The target is an SRPBCC family protein from a Gammaproteobacteria bacterium.

Target sequence: MKKTLFSSSSFVKYFTILPTVVVLSFYTPFAQKIERAFIEEELTRVETNPDQSIEISINAPLQFVFDFLSTRLNEYIADARSLEFNHTSSESSGELGKGSVRKLTMEDNDFLIQRFLQFDPPFSYAYLTDMEESTLQAPLNYSLARYEFSEPDEGKTLVRVSVVYEPSSRLLAFFVRRVFNSALRKDFQRAREIIESNYQQTTQ

Starting nanobody, numbered sequentially along its chain: EVQLVESGGGLVQAGESLRLSCAASGSSVSRAWVGWYRQPPGKQREGVAAISSLGDTHYAESVKGRFAISKANAKNTVYLQMNSLRPEDTAVYYCKVYVNRNDYWGQGTQVTVSS

Structure prediction before any mutation:
């Protein structure tokens, strides 16, 4: 069955102009200036009083785990099809870093846009998911996730994942907390299995 | 315009089953968060079950193990299967759909469980 977008030349010109304007508007005032105090408050909250937090032990070295989780999101999120990066605003000169944007596309073509707020390899990173920039439906205005990595024993990595979020629907807030917690645990159990398998193949 | 039509309510005996349906038009339930809520007589509306846009489910403790939420994407319909019904399950049941950052409610369907 065909998608709703057809190749009318007038329609294509209209969409080309709109995405450009929207990107410039979100890019400049949202990412860097208007949201600074809000972002700093949420970065503090995710470290000190998160809405969700899990710890996962993974039998693989620190750098391997860090690289996998930060760059291969589509491999452990269920029904994910692809992952793309835009490093244009990255502080790391065209590489993944603070300011990078990643786009996770699902099998049904819904997507999430995630903007990196911190990136300190191999120890930590944080990103913001603004649901206004994303098409995946969730009753959230945004979420902010922080990943912390340590290697308490050689070849074993401890990952703490902490999340803060703002529900956009008061009546669904109760369910959001529970569904999000269940999904988070399931996704990271899957991630551990894949990382451990991939690492074993790399050493052979 | 998103519209929701609930059906499947009625009068049943304790221990019996019912299946509620929430048929949607104007948007796809496959991409939506859907919740079932109920309002018992003289009480506030309470959450019963939810299914996310990715298919993850959650249930209120009072119904866990007895109720099941599901989607039939081909019919653009969400179901609430209610097994082992009890008199305290008596309520008006509401479907709520969250999609495109808006909430939409059905008008409700009455479920009455006699002892």
């Amino acid at each position: 069955m065909k998608k709703t977008l057809f190749s009318s030349s007038s329609f294509v010109k209209y969409f080309t102009i709109l995405p450009t304007v929207v990107v410039l508007s979100f890019y400049t005032p949202f990412a860097q200036k208007i949201e600074r105090a809000f972002i700093e408050e949420e970065l503090t909250r995710v470290e000190t009083n998160p809405d969700q937090s899990i710890e996962i032990s993974i039998n693989a070295p620190l750098q391997f785990v860090f690289d996998f989780l930060s760059t291969r999101l589509n491999e452990y999120i269920a029904d994910a099809r692809s992952l793309e990066f835009n490093h244009t605003s990255s502080e790391s000169s065209g590489e993944l870093g603070k300011g990078s944007v990643r786009k996770l596309t699902m099998e049904d073509n819904d997507f999430l846009i995630q903007r990196f707020l911190q990136f300190d390899p191999p120890f930590s990173y944080a990103y913001l998911t603004d649901m206004e920039e994303s098409t995946l439906q969730a009753p959230l205005n945004y979420s902010l996730a922080r990943y912390e990595f340590s290697e308490p024993d050689e070849g074993k990595t401890l990952v703490r994942v902490s999340v803060v979020y703002e529900p956009s629907s008061r009546l669904l807030a109760f369910f959001v907390r529970r569904v999000f917690n269940s999904a988070l645990r399931k996704d990271f159990q899957r991630a551990r299995e894949i990382i451990e398998s991939n690492y074993q193949q790399t050493t052979q | 315009e998103v519209q929701l039509v609930e059906s499947g309510g009625g009068l049943v005996q304790a221990g019996e089953s019912l299946r509620l349906s929430c048929a949607a038009s104007g948007s796809s339930v496959s991409r939506a968060w859907v919740g079932w809520y109920r309002q018992p007589p003289g009480k506030q509306r309470e959450g019963v079950a939810a299914i996310s846009s990715l298919g993850d489910t959650h249930y209120a403790e009072s119904v866990k193990g007895r109720f099941a939420i599901s989607k039939a994407n081909a019919k653009n319909t969400v179901y609430l299967q209610m097994n082992s019904l009890r008199p305290e399950d008596t309520a008006v049941y509401y479907c709520k759909v969250y999609v495109n950052r808006n909430d939409y409610w059905g008008q409700g369907t009455q479920v009455t469980v006699s002892s």

All structures and binding changes here are computed predictions, and none has been confirmed by measurement.

## Variant 1: position 56

The binder's Asp56 forms a salt bridge with target Lys186. With arginine in place of Asp56, is affinity predicted to rise or fall relative to the starting design, our first baseline?

It is predicted to fall, and the variant cannot be placed reliably on the target. Putting a positive charge near a lysine may contribute. The baseline stays.

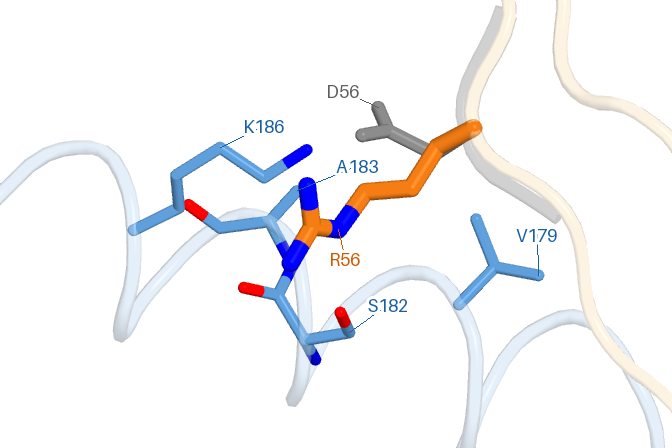
Arginine (orange) in place of Asp56 (gray), overlaid on the baseline pose, with target Val179, Ser182, Ala183 and Lys186 in blue. Only one of the repeated predictions is pictured each time, with dashes for its possible hydrogen bonds; a bond that most other predictions lack is treated as absent in the text.

## Variant 2: position 52

The binder's Ser52 only grazes target Val179. What verdict would you give threonine in place of Ser52?

Neutral: predicted binding is about flat, so serine stays. Threonine, with its extra methyl group, rests against Val179. Binder Leu54 and His58 gain contacts while Lys96 and Tyr98 lose some, and these shifts may cancel.

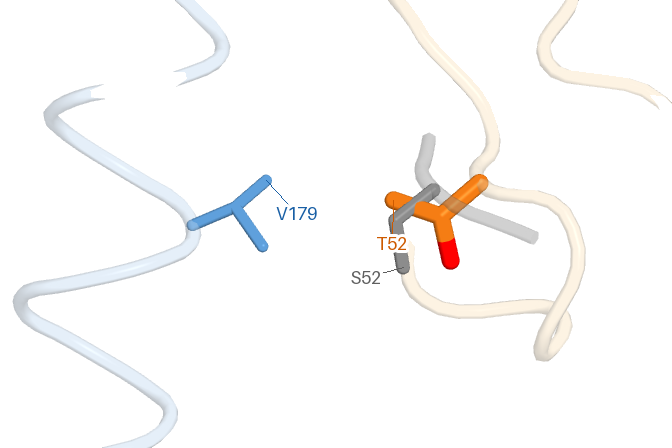
Threonine in place of Ser52, beside target Val179.

## Variant 3: positions 53 and 103

The binder's Ser53 touches target Gln137 and hydrogen-bonds to its backbone, while binder Asp103 hydrogen-bonds to target Ser169. Do threonine in place of Ser53 and asparagine in place of Asp103 do anything to predicted binding?

Yes, together they are predicted to weaken it, and neither is kept. No dependable bound structure emerges, and this variant cannot tell us which substitution is responsible.

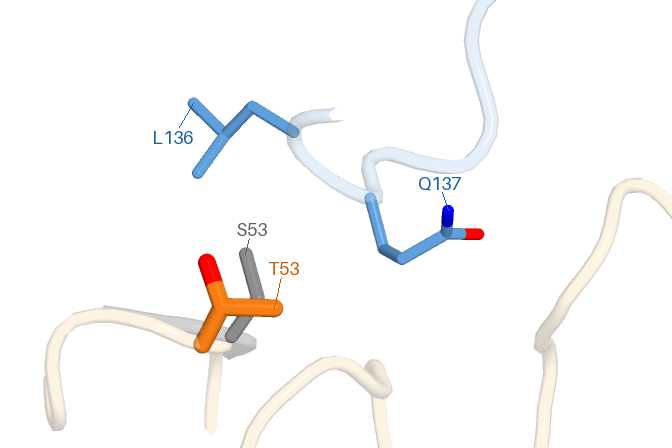
Threonine in place of Ser53, overlaid on the baseline pose near target Leu136 and Gln137.

## Variant 4: position 96

The binder's Lys96 hydrogen-bonds to target Ser169 and lies against Leu171 and Leu172. Is glutamate in place of Lys96 predicted to improve on the baseline?

Yes, by a large margin, and this becomes the baseline. Glu96 keeps only the Leu172 contact, and binder Trp33 and Tyr37 lose hydrogen bonds to the target's backbone, so the contacts do not explain the gain. Perhaps a long, positively charged side chain is costly beside these leucines.

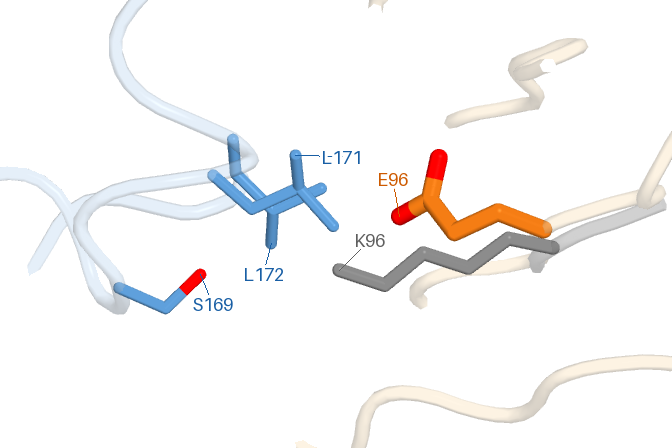
Glutamate in place of Lys96, with target Ser169, Leu171 and Leu172.

## Variant 5: position 56

The binder's Asp56 still pairs with target Lys186. What does asparagine in place of Asp56 do to predicted affinity?

It leaves it about the same, and aspartate stays. Asparagine, similar in size but uncharged, just brushes target Ala183 and Lys186. The salt bridge therefore seems to be worth little, as is common where water competes for the charges.

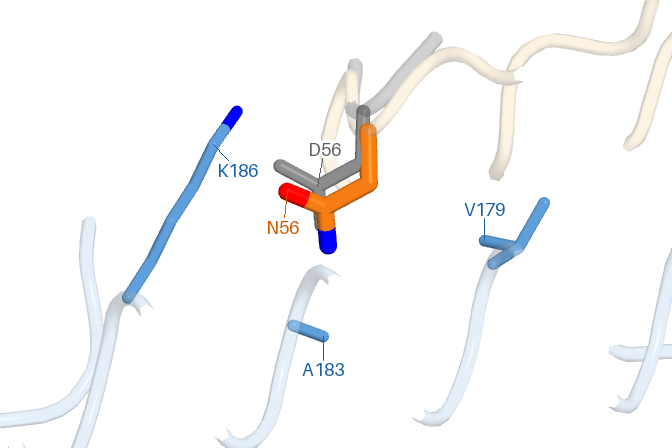
Asparagine in place of Asp56, with target Val179, Ala183 and Lys186.

## Variant 6: positions 98 and 99

The binder's Tyr98 contacts target Ala138, Pro139 and Ser168, hydrogen-bonding to the serine, while binder Val99 scarcely reaches target Gln137. With phenylalanine in place of Tyr98 and leucine in place of Val99, is predicted affinity lost or gained?

The prediction is a gain, and both join the baseline. Phe98 gives up Ser168 but keeps Ala138 and Pro139, and the longer Leu99 settles against Gln137. Binder Arg101 gains a hydrogen bond to the backbone of target Ala138. A closer fit along this loop may explain the result, though neither substitution can be credited alone.

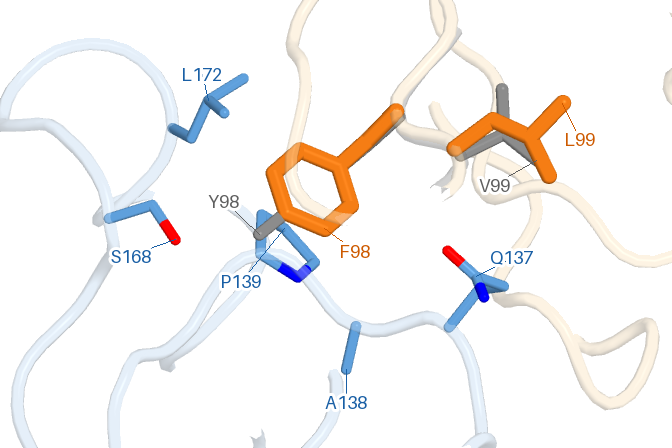
Phenylalanine in place of Tyr98 and leucine in place of Val99, with target Gln137, Ala138, Pro139 and Ser168.

## Variant 7: position 56

In this baseline, too, binder Asp56 bridges to target Lys186. What verdict would you now give arginine in place of Asp56?

Unfavourable: predicted binding drops sharply, and the variant is set aside. Its position on the target is too uncertain for contacts to be read, but arginine's charge or bulk may fit poorly among its present neighbours.

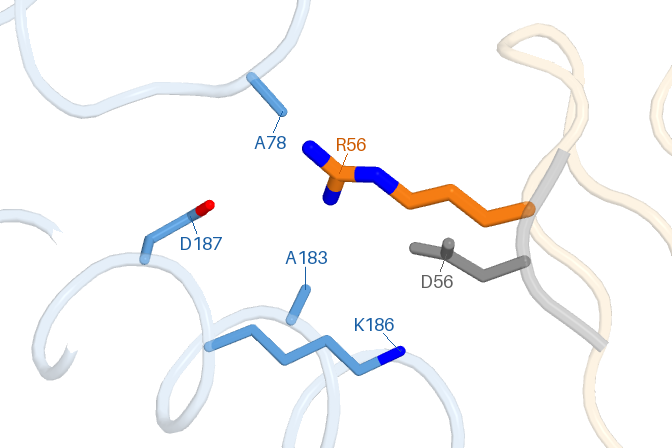
Arginine in place of Asp56, with target Ala78, Ala183, Lys186 and Asp187.

## Variant 8: position 50

The binder's Ala50 sits against target Phe175. Does glycine in place of Ala50 change predicted binding at all?

Yes, it is predicted to weaken it greatly, so alanine stays. Glycine hardly reaches Phe175, and binder Tyr37 loses contact with target Leu172. Removing the methyl group probably leaves a gap in a hydrophobic cluster and may loosen the backbone.

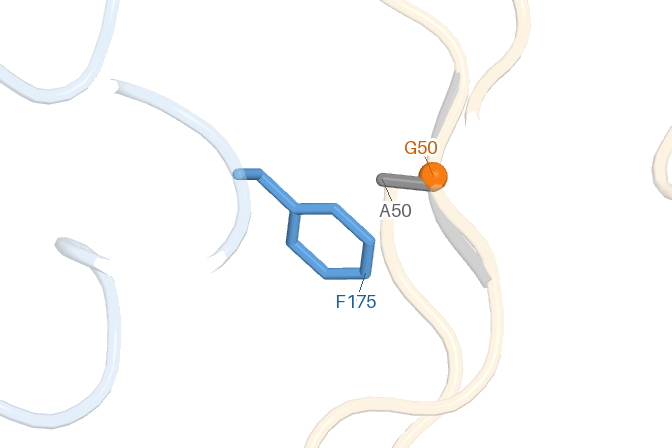
Glycine in place of Ala50, beside target Phe175.

## Variant 9: position 33

The binder's Trp33 spans target Pro139, Phe175, Val176 and Val179. Is serine in place of Trp33 predicted to be an improvement?

No, it is a large predicted step backward and is dropped. The modelled complex is unreliable, but a small polar side chain presumably cannot cover the nonpolar surface that tryptophan does.

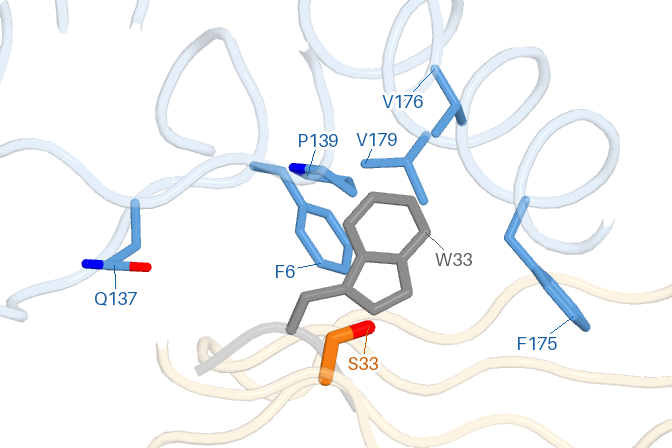
Serine in place of Trp33, with target Pro139, Phe175, Val176 and Val179.

## Variant 10: position 96

The binder's Glu96 leans on target Leu172. What does asparagine in place of Glu96 do to computed affinity?

It leaves it roughly alone, and glutamate stays. Asn96 only skims Leu172. At target Ala138, binder Trp33 gains a contact while binder Arg101 loses its hydrogen bond. Since a neutral residue serves about as well, the earlier gain probably came from removing lysine more than from adding negative charge.

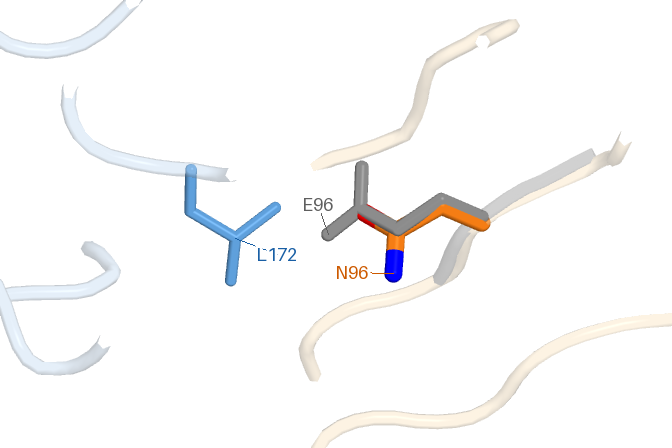
Asparagine in place of Glu96, beside target Leu172.

## Variant 11: position 52

The binder's Ser52 now rests on target Val179. Does phenylalanine in place of Ser52 lose or gain predicted affinity?

It is predicted to lose a great deal and is not kept. No trustworthy bound arrangement is found. Although valine suits a nonpolar partner, the ring is probably too large for the space.

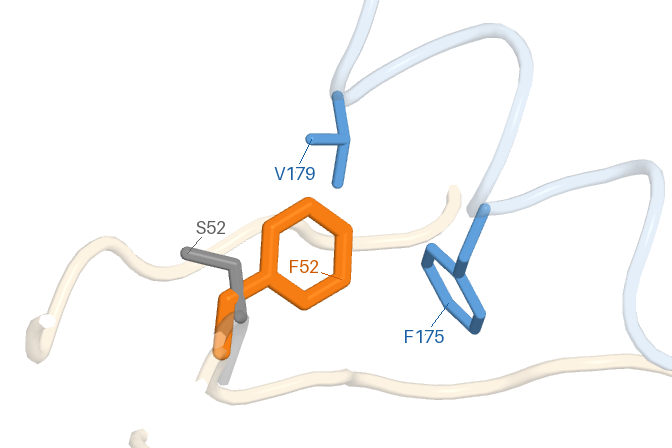
Phenylalanine in place of Ser52, overlaid on the baseline pose near target Phe175 and Val179.

## Variant 12: position 53

The binder's Ser53 still touches target Gln137 and hydrogen-bonds to its backbone. How would you judge threonine in place of Ser53 on its own?

Unfavourable: predicted binding goes down, so serine stays. Threonine keeps both interactions, and the backbone of binder Arg101 even gains a hydrogen bond to Gln137. The contacts leave this loss unexplained.

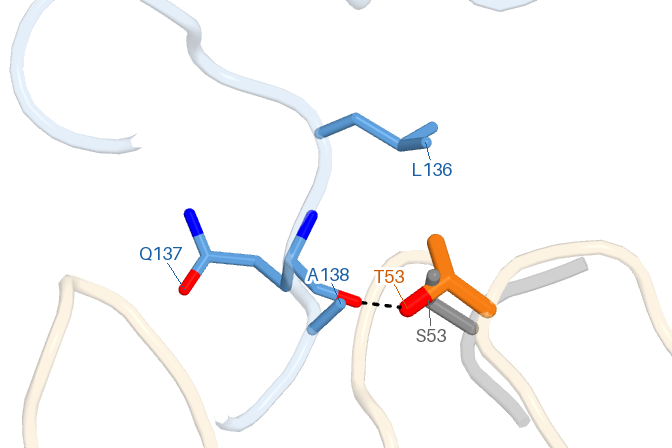
Threonine in place of Ser53, with target Leu136, Gln137 and Ala138.

## Variant 13: positions 56 and 58

The binder's Asp56 pairs with target Lys186, and binder His58 lies along target Phe175, Arg178 and Val179. Do arginine in place of Asp56 and isoleucine in place of His58 do anything to modelled binding?

Not really: the pair is predicted to be neutral, and the baseline stands. Arg56 forms a salt bridge with target Asp79, while Ile58 keeps histidine's partners. Arginine alone fares far worse on this same baseline, so isoleucine appears to compensate, perhaps by letting it reach Asp79.

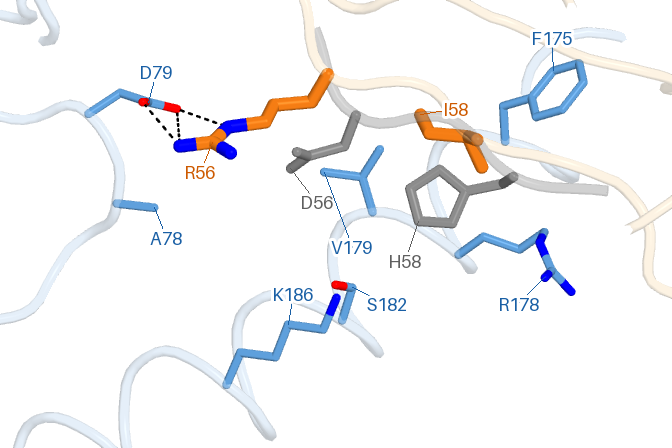
Arginine in place of Asp56 and isoleucine in place of His58, with target Asp79, Phe175, Arg178, Val179 and Lys186.

## Variant 14: position 54

The binder's Leu54 nestles against target Met106 and Leu136. Is glutamate in place of Leu54 expected to improve on the baseline?

No, the prediction is a large step backward, and leucine stays. Glu54 loses both contacts and sits near target Asp79. Lost hydrophobic packing and repulsion between negative charges probably both contribute.

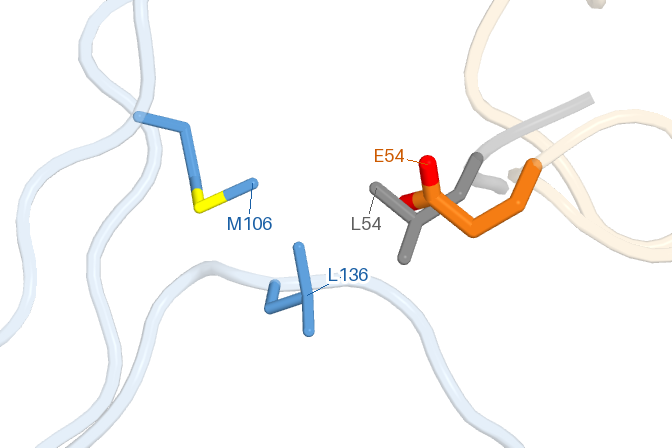
Glutamate in place of Leu54, with target Met106 and Leu136.

## Variant 15: positions 56 and 99

The binder's Asp56 bridges to target Lys186, and binder Leu99 touches target Gln137. What do asparagine in place of Asp56 and tyrosine in place of Leu99 do to predicted affinity?

They reduce it, and neither is kept. Asn56 has only a glancing contact with Lys186, while Tyr99 still meets Gln137. Asparagine alone is neutral on an earlier baseline, which casts suspicion on the bulkier tyrosine without isolating its effect.

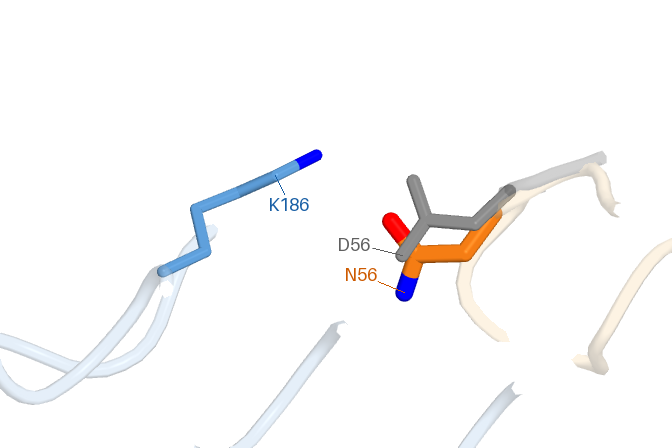
Asparagine in place of Asp56, beside target Lys186.

## Variant 16: position 33

The binder's Trp33 covers target Pro139, Phe175, Val176 and Val179. With phenylalanine in place of Trp33, is computed affinity gained or lost?

The predicted loss is large, so tryptophan stays. Phe33 keeps the other partners but misses Val176, and binder Tyr37 and Arg45 lose touch with target Leu172 and Leu171, respectively. The site seems to need the breadth of tryptophan's double ring.

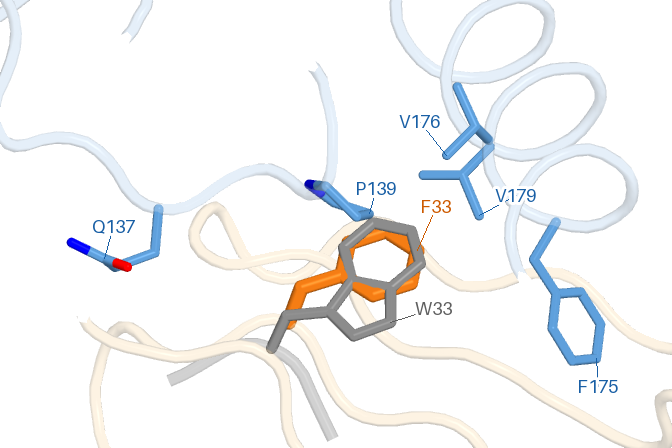
Phenylalanine in place of Trp33, with target Pro139, Phe175, Val176 and Val179.

## Variant 17: position 52

The binder's Ser52 contacts target Val179 in a baseline that now carries Glu96, Phe98 and Leu99. What verdict would you give threonine in place of Ser52 here?

Favourable: predicted binding goes up, and threonine is kept. It holds the Val179 contact, and binder Trp33 gains one with target Ala138, although binder Asp56 now lies near the like-charged target Asp79. The added methyl group may tighten the fit. Because the same substitution is neutral in the starting design, its benefit seems to depend on those adopted since.

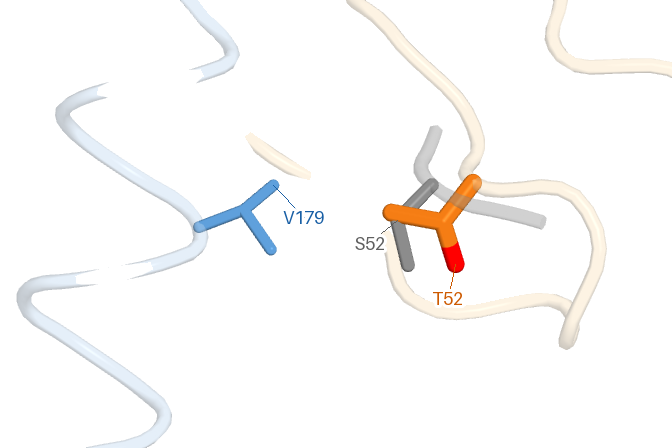
Threonine in place of Ser52, beside target Val179.

## The resulting design

The best design overall has threonine in place of Ser52, glutamate in place of Lys96, phenylalanine in place of Tyr98 and leucine in place of Val99. It is predicted to bind far better than the starting nanobody, and its interface is modelled with confidence.

Final sequence: EVQLVESGGGLVQAGESLRLSCAASGSSVSRAWVGWYRQPPGKQREGVAAITSLGDTHYAESVKGRFAISKANAKNTVYLQMNSLRPEDTAVYYCEVFLNRNDYWGQGTQVTVSS

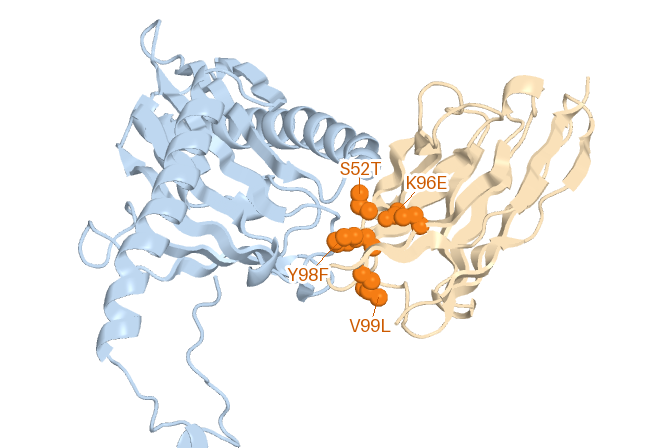
The final complex, with the target pale blue, the binder pale orange and the substituted side chains as orange spheres.

## What this target wants from a binder

The predictions favour close hydrophobic cover of the target's helical surface at Leu171, Leu172, Phe175, Val176 and Val179. On the binder, that means tryptophan at 33, alanine's methyl group at 50 and a small residue at 52, preferably threonine in the final setting. Binder Tyr37, Arg45, His58 and Trp105 also line this surface. At 96, glutamate or asparagine appears preferable to lysine.

Along the target loop from Leu136 to Pro139, the predictions favour serine at binder position 53, leucine at 54, and phenylalanine at 98 together with leucine at 99. The salt bridge from binder position 56 appears dispensable.

They disfavour shrinking binder residues 33 or 50, a bulky ring at 52, threonine at 53, glutamate at 54, and arginine at 56 while histidine remains at 58.